A methionine sits in the midst of this binding site, on a helix, with a phenylalanine and a second methionine nearby and acidic residues around them. The target is ClpS, an adaptor for the ATP-dependent Clp protease, from a Dehalococcoidia bacterium, and the binder is a 124-residue nanobody. Every structure here, and every gain, loss or tie in binding, is a computational estimate rather than a measurement.

The target, possibly one domain of the protein: MIAPPPRATEPALPETDLDEEALLALIPPYRVILHNDEHNTMDHVVESLVRCVPSLTVEAAAAIMFEAHNEGKATVIECPKEAAEHYRGALESCGLTATIEPA

The starting nanobody: DVQLVESGGGLVHPGGSLRLSCAASGRTSSTYTMGWFRQAPGKDREFVAAIRLKLGIPYYADSVQGRFTISRDNDKNSVYLQMNSLKPEDTAVYYCAASESGKYAESESDFDYWGRGTQVTVSS

In silico complex, binder last:
């Protein structure tokens, strides 16, 4: 009877591999909301969205603008509260109407 | 003033395709939007599609979404309507229109200049 080889135990992963992702999962997201307005051109809204929220493509910004026009409001981005406050402020400084809310 | 000339209309079978063209001339520098309307016999003229000329942002009536594609060539001051999967209910006179408003333009009253129209007939 041949003795089975000892079972190798896998070492625990370092906590640092999960720290950033775990922290992000614990931060409640906020929603940045663009509201419809009758004063700005469609092009200004799209250009402002891309400038203020650089992760947006022109196509995504246009979709957000159309949704705000059709539904009264649209979600721009979900992000931690401090980033959401920054995006809201930047959008308002471009003459757009934006709010934040818990996601 | 802006003058608009449509072309590309014709007769096609259901499921077929046509490409409409609209060339703008005159004082086009204040034009923000060009688009297409259509009028079937006995019906009101209805919005089909429009495009924002600066950024090339298109938008469509629900009845043509996914079948029609509007595009622009700013060097030629022209817009095009590619019409695919045509149905008998697409039969109409198609009018090119242009708007000097920077706002969303969809109603007839939002458009300042109009072409004479081109006939599209979809028939077996």
């Amino acid at each position: 009877m041949i003795a089975p080889p000892p079972r190798a135990t896998e070492p625990a992963l370092p906590e640092t591999d999960l720290d950033e992702e775990a922290l992000l999962a614990l931060i409640p997201p906020y929603r940045v909301i663009l509201h419809n307005d009758e004063h700005n051109t469609m092009d200004h809204v799209v250009e402002s969205l891309v400038r203020c929220v650089p992760s947006l493509t022109v196509e995504a910004a246009a979709a957000i603008m159309f949704e705000a026009h059709n539904e009264g409001k649209a979600t721009v981005i979900e992000c931690p509260k401090e980033a959401a406050e920054h995006y809201r402020g930047a959008l308002e400084s471009c003459g757009l109407t934006a709010t934040i809310e818990p996601a | 003033d802006v003058q608009l000339v449509e072309s590309g209309g014709g007769l096609v079978h259901p499921g077929g395709s046509l490409r409409l063209s609209c060339a703008a001339s005159g004082r086009t520098s204040s034009t923000y939007t060009m688009g297409w309307f259509r009028q079937a016999p006995g019906k009101d003229r209805e919005f089909v599609a429009a495009i924002r000329l600066k950024l090339g942002i298109p938008y469509y009536a629900d009845s043509v979404q996914g079948r029609f594609t509007i595009s622009r060539d700013n060097d030629k001051n022209s817009v095009y309507l590619q019409m695919n999967s045509l149905k008998p209910e697409d039969t109409a006179v198609y009018y090119c229109a242009a708007s000097e408003s920077g706002k969303y333009a969809e109603s007839e009253s939002d458009f300042d200049y109009w072409g004479r129209g081109t006939q599209v007939t979809v028939s077996s």

Residues are numbered straight along each chain, not by an antibody scheme, and all edits are to the binder. That central methionine is the target's Met42. It meets the binder's Arg52 and Tyr59 from the CDR2 loop, and Gly102 and Tyr104 from CDR3. Each round is compared with the current lead, which at first is the starting design.

True or false: Lys54→Pro + Tyr59→Phe + Lys103→Gln weakens binding? True, and the predicted loss is large. In the lead, Lys54 forms a salt bridge with the target's Glu47, Tyr59 rests against Met42 and Phe66, and Lys103 hydrogen bonds to the backbone of Glu38. The variant has no reliable docked arrangement. Removing two positive charges beside an acidic surface could be responsible, as could proline's constraint on the loop.

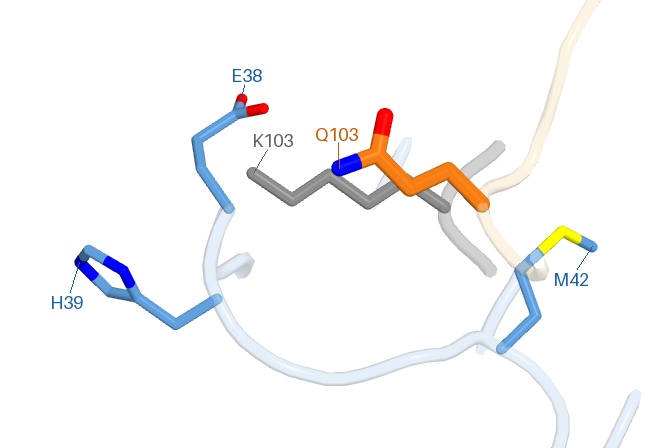
Lys103→Gln overlaid on the earlier pose near Glu38, His39 and Met42, with the old side chain gray, the new one orange and the target's residues blue. Only one of the repeated predictions is pictured each time, with dashes for its possible hydrogen bonds; some don't hold up in repeat predictions, and the text doesn't count them.

Is Tyr32→Phe + Leu55→Ser + Tyr104→Phe expected to raise affinity? No, a steep drop is expected, and the model cannot place the binder with confidence. Tyr32, in CDR1, only grazes the target's Asp43, but Leu55 lies against Asp43, Val46 and Glu47, and Tyr104 against Met42, Phe66 and His69. Each tyrosine gives up just a hydroxyl, whereas serine removes most of leucine's nonpolar bulk, making it a plausible suspect.

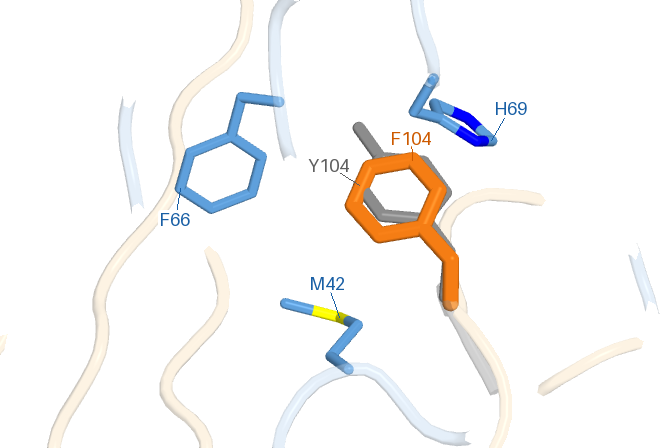
Tyr104→Phe beside the target's Met42, Phe66 and His69.

How is binding affected by Lys54→His + Ile57→Trp + Gly102→His? Very negatively, by prediction, with no dependable pose left. The lead's Ile57 nestles among the target's Val46, Ala62 and Phe66, where tryptophan may be too big. Histidine is also a poor stand-in for the charged Lys54, and it adds a ring at Gly102, whose backbone hydrogen bonds to that of Met42.

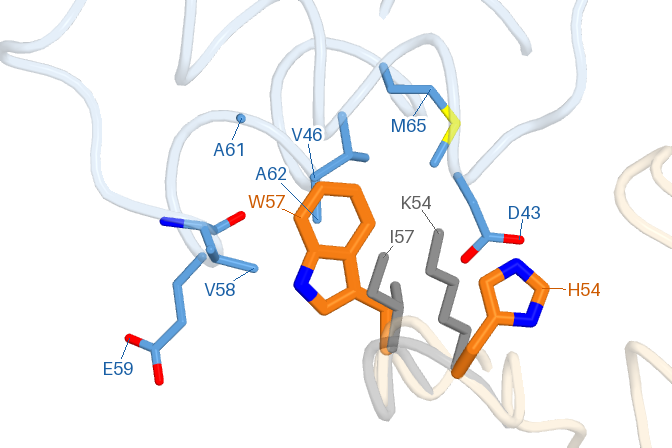
Ile57→Trp and Lys54→His overlaid on the earlier pose, near the target's Asp43, Val46, Val58, Ala62 and Met65.

How does Thr31→Ile + Lys103→Met + Tyr104→Ile compare with the current lead? It probably outperforms it, according to the model. Ile104 keeps tyrosine's contacts with the target's Met42, Phe66 and His69 and adds Met65. Met103 trades lysine's hydrogen bond for packing against Glu38 and Asn40 in a target loop. Position 31 makes no lasting contact before or after. Better nonpolar fit in CDR3 is a reasonable explanation, though no single edit can take the credit. All three go forward in the new lead.

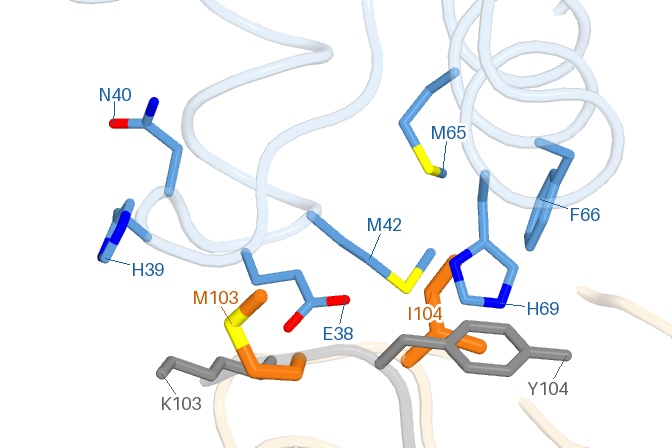
Tyr104→Ile and Lys103→Met with the target's Glu38, Asn40, Met42, Met65, Phe66 and His69.

Should Leu55→Gln + Ile104→Leu + Glu106→Asp count as a gain of binding? No, it is predicted to lose a great deal, and no convincing complex forms. Glutamine puts a polar amide where Leu55 touches the target's Val46, leucine shifts the branch point of the side chain facing Met65, and aspartate may be too short to keep Glu106's hydrogen bond to His69.

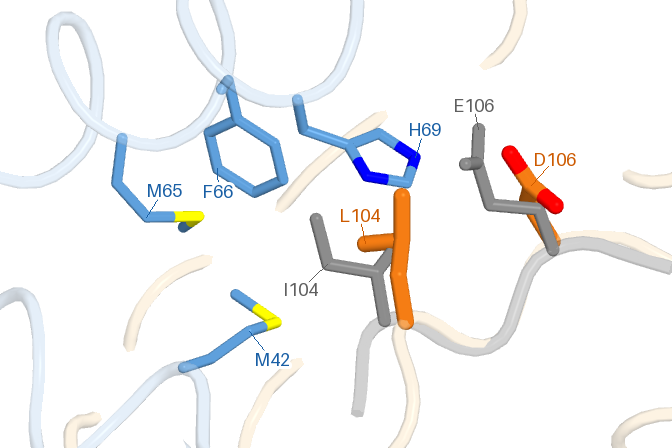
Ile104→Leu and Glu106→Asp overlaid on the earlier pose, by the target's Met42, Met65, Phe66 and His69.

Does Leu55→Phe + Gly102→Glu + Glu106→Ser make the binder less effective? Yes, less effective in the prediction. Phe55 still touches the target's Asp43 and Glu47 but lets go of Val46, and Ser106 loses the bond to His69. Glu102 preserves the backbone bond to Met42 and, along with Met103, picks up Thr41. The new contacts apparently do not repay the lost ones.

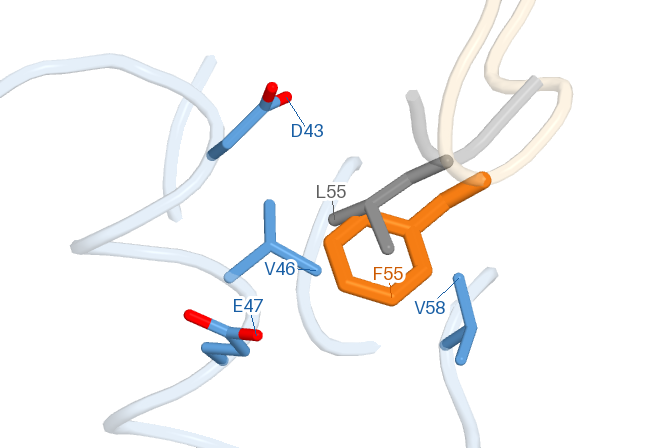
Leu55→Phe near the target's Asp43, Val46, Glu47 and Val58.

True or false: Met103→Trp + Ile104→Tyr + Ser107→Glu makes a weaker binder? True, much weaker as modelled. Trp103 adds the target's His39 to Glu38 and Asn40, but the restored Tyr104 misses Met65, and Gly102 loses its backbone bond to Met42. Position 107 stays clear of the target either way. Two large rings side by side may push CDR3 out of place.

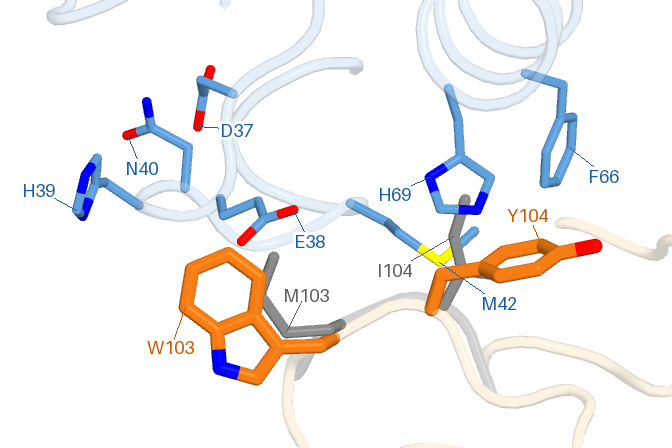
Met103→Trp and Ile104→Tyr with the target's Glu38, His39, Asn40, Met42, Phe66 and His69.

Is Leu55→Phe + Gly102→Glu + Met103→Gly expected to increase affinity? No, a large decrease is expected. This time Phe55 keeps all of leucine's partners and also reaches the target's Val58. However, Gly103 has no side chain to lay on Glu38 and Asn40, and Glu102 touches Thr41 without the backbone bond to Met42. The first two edits did less harm alongside Glu106→Ser, which points toward the loss of Met103.

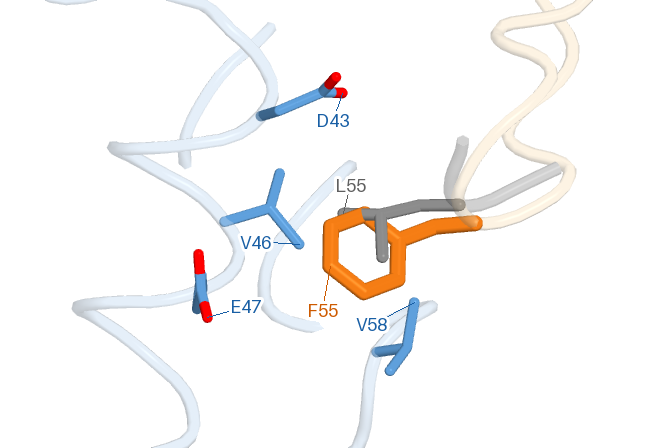
Leu55→Phe among the target's Asp43, Val46, Glu47 and Val58.

What does Leu55→Val alone do to binding? It lowers predicted binding sharply, leaving no trustworthy pose. Valine is nonpolar too, but it is a carbon smaller and branches next to the backbone. Lying along the target's Asp43, Val46 and Glu47 evidently takes the right length and shape as well.

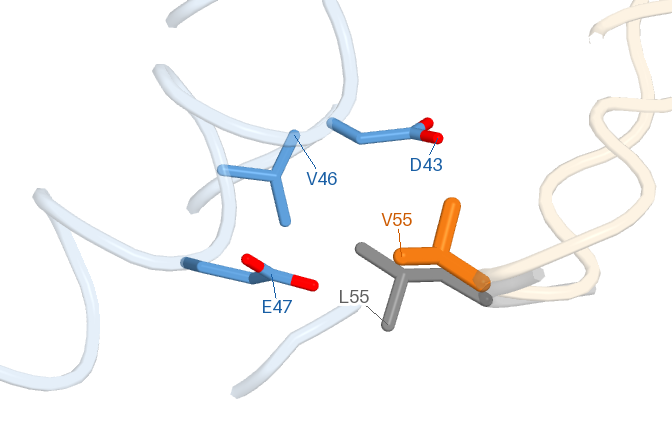
Leu55→Val beside the target's Asp43, Val46 and Glu47.

How does Tyr59→Ile measure up against the current lead? It probably falls far short, as the model finds no settled way to dock it. In this lead, Tyr59 leans on the target's Phe66. Isoleucine offers neither the reach nor the flat aromatic face of tyrosine, both of which likely suit a neighboring phenylalanine.

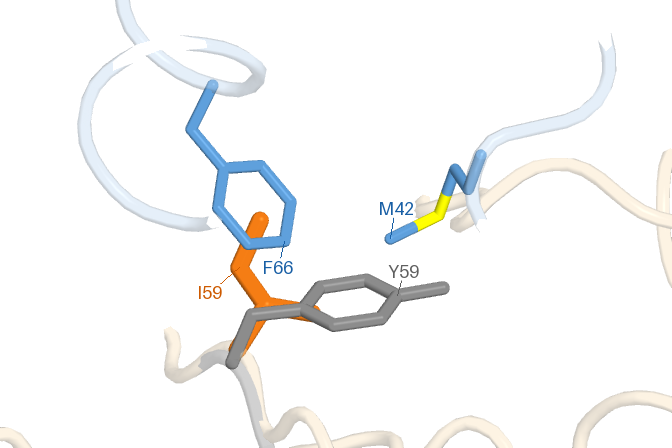
Tyr59→Ile overlaid on the earlier pose, next to the target's Met42 and Phe66.

Does Tyr32→His + Gly102→Ser + Glu106→Asn gain binding? No, the prediction is a loss. His32 drops tyrosine's faint touch on the target's Asp43, Asn106 loses the bond to His69, and Ser102 contacts Thr41 in place of bonding to Met42. Meanwhile Met103 slips off Glu38 and Ile104 off Met65, suggesting that the edits loosen CDR3 more widely.

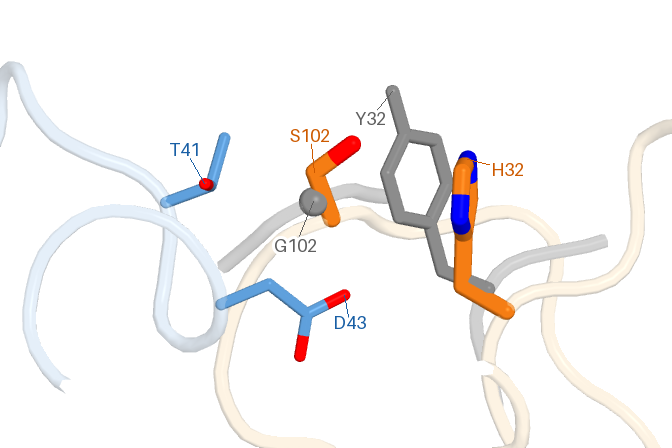
Gly102→Ser and Tyr32→His near the target's Thr41 and Asp43.

Does Leu55→Tyr + Tyr59→Leu + Gly102→Met leave the binder less effective? Yes, far less by prediction, and its position on the target becomes uncertain. The edits put a large ring against the target's Asp43, Val46 and Glu47, remove the ring facing Phe66, and add bulk at the backbone bond to Met42. Given the isoleucine result, losing Tyr59 might be enough by itself.

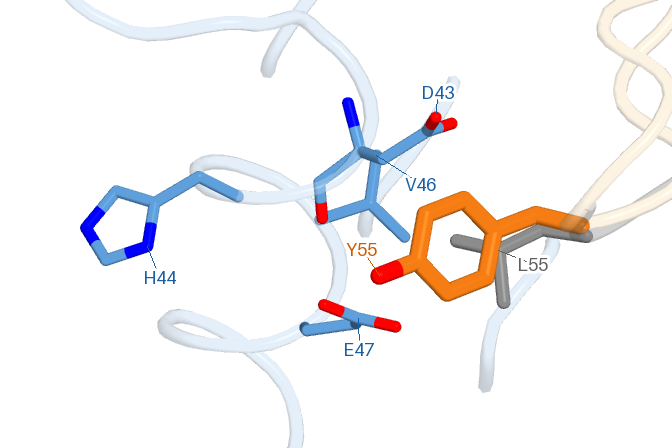
Leu55→Tyr overlaid on the earlier pose, by the target's Asp43, His44, Val46 and Glu47.

True or false: Leu55→Phe + Gly102→Lys + Ile104→Leu reduces affinity? True, in the model. Phe55 misses the target's Val46, and Lys102 exchanges the Met42 backbone bond for contact with Thr41. Met103 likewise gains Thr41 while leaving Glu38. Leu104 holds Met42 and His69 but loses Met65 and Phe66, so it seems to fit this patch less well than its isomer.

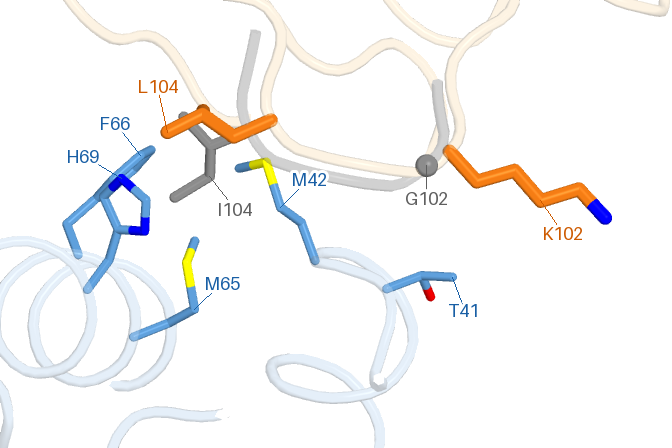
Ile104→Leu and Gly102→Lys with the target's Thr41, Met42, Met65, Phe66 and His69.

Is Arg52→Leu expected to improve affinity? Yes, an increase is expected. Arg52 touches the target's Met42 and forms a salt bridge with Asp43, while Leu52 simply packs against both. Elsewhere, Met103 gains His39 and Leu55 gives up Glu47. A salt bridge must repay the cost of stripping water from its charges, and beside Met42 a compact nonpolar group may be the better bargain. The edit is kept, making this the current lead.

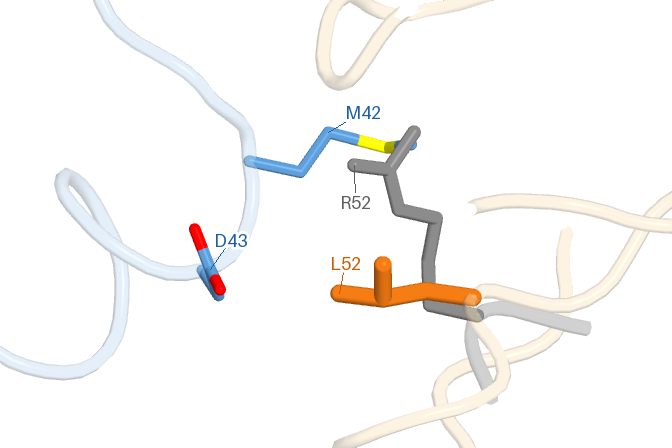
Arg52→Leu against the target's Met42 and Asp43.

How is binding affected by Lys54→Asp? Negatively, the model predicts. The salt bridge to the target's Glu47 disappears, and a negative charge now sits close to both Asp43 and Glu47. Swapping attraction for repulsion is the likely cost.

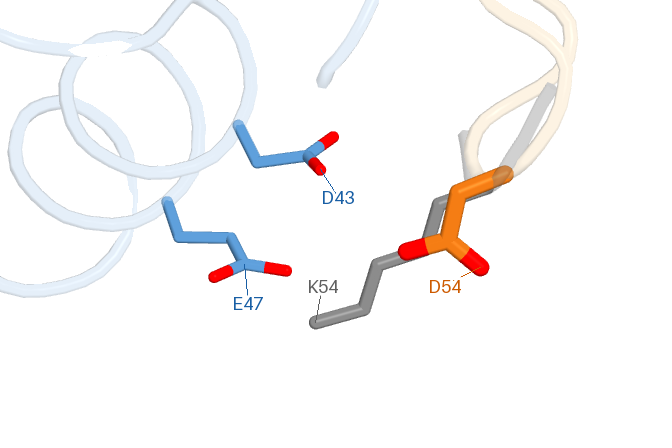
Lys54→Asp near the target's Asp43 and Glu47.

How does Ile104→Val fare against the current lead? It probably underperforms, by the computed estimate. Valine still touches the target's Met42, Phe66 and His69, but being one methyl group shorter, it no longer reaches Met65. This lone edit is the clearest hint that the Met65 contact matters.

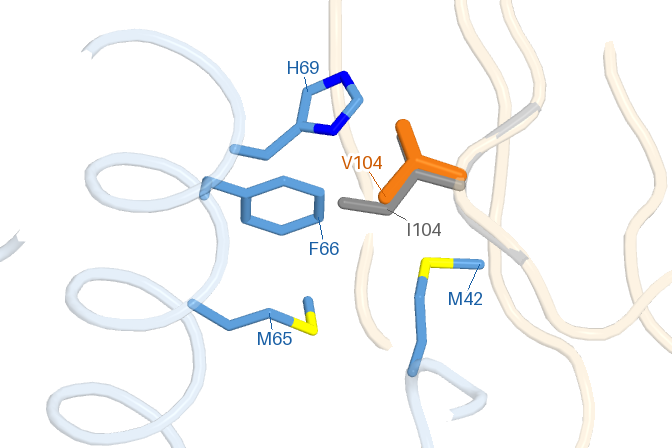
Ile104→Val with the target's Met42, Met65, Phe66 and His69.

Should Tyr59→Val be considered a gain of binding? No, it brings a heavy predicted loss and no credible pose. Tyr59 spans the target's Met42 and Phe66 in this lead, and valine is presumably too small to cover them, echoing the result with isoleucine.

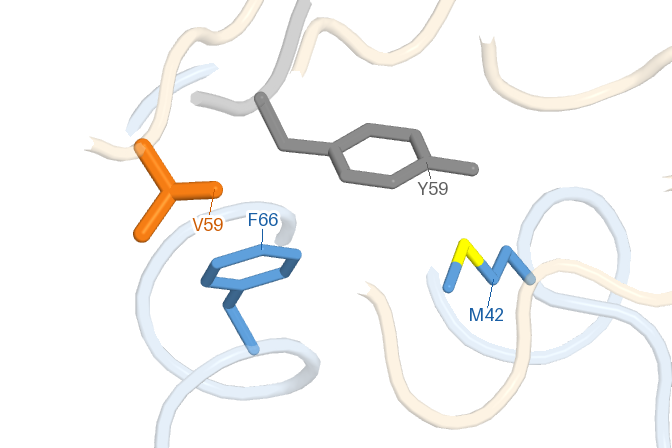
Tyr59→Val beside the target's Met42 and Phe66.

Does Met103→Asn make the binder less effective? Yes, predicted binding is weaker. Asparagine hydrogen bonds to the backbone of the target's Glu38, as the original lysine did, but abandons methionine's packing along Glu38, His39 and Asn40. Polar as this loop is, covering it appears to be worth more than that bond.

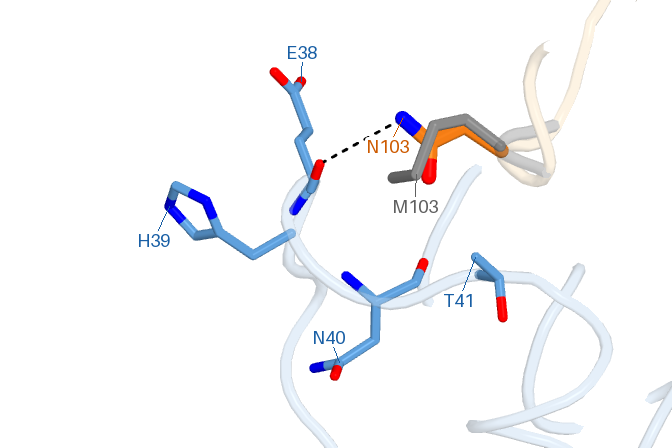
Met103→Asn by the target's Glu38, His39, Asn40 and Thr41.

The best design overall carries Thr31→Ile + Arg52→Leu + Lys103→Met + Tyr104→Ile. It is predicted to be far better than the start, with moderate confidence in the modelled interface.

Its sequence: DVQLVESGGGLVHPGGSLRLSCAASGRTSSIYTMGWFRQAPGKDREFVAAILLKLGIPYYADSVQGRFTISRDNDKNSVYLQMNSLKPEDTAVYYCAASESGMIAESESDFDYWGRGTQVTVSS

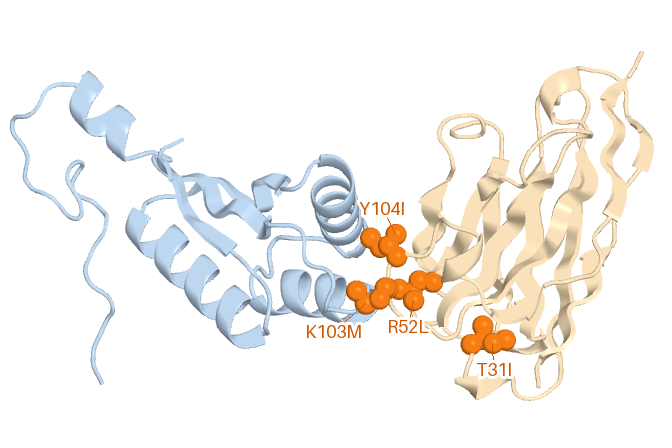
The final complex, with the target pale blue, the binder pale orange and the side chains that differ from the start as orange spheres.

For this target, the predictions favor well-fitted nonpolar side chains around Met42. In CDR2, that means leucine at binder position 52, leucine at 55 against the target's Val46, and tyrosine at 59 against Phe66. Ile57 shares this surface, though it is never edited alone. In CDR3, they favor a long, flexible methionine at 103 along the target's loop, and an isoleucine at 104 that reaches Met65.

The favored design also keeps the binder's Lys54 paired with the target's Glu47, Gly102 bonded to the backbone of Met42, and Glu106 bonded to His69, although the evidence for 102 and 106 comes only from combined edits. The predictions warn against a negative charge at 54, a short polar residue at 103, trimming 55 or 104 to valine, and replacing the ring at 59 with a branched aliphatic side chain.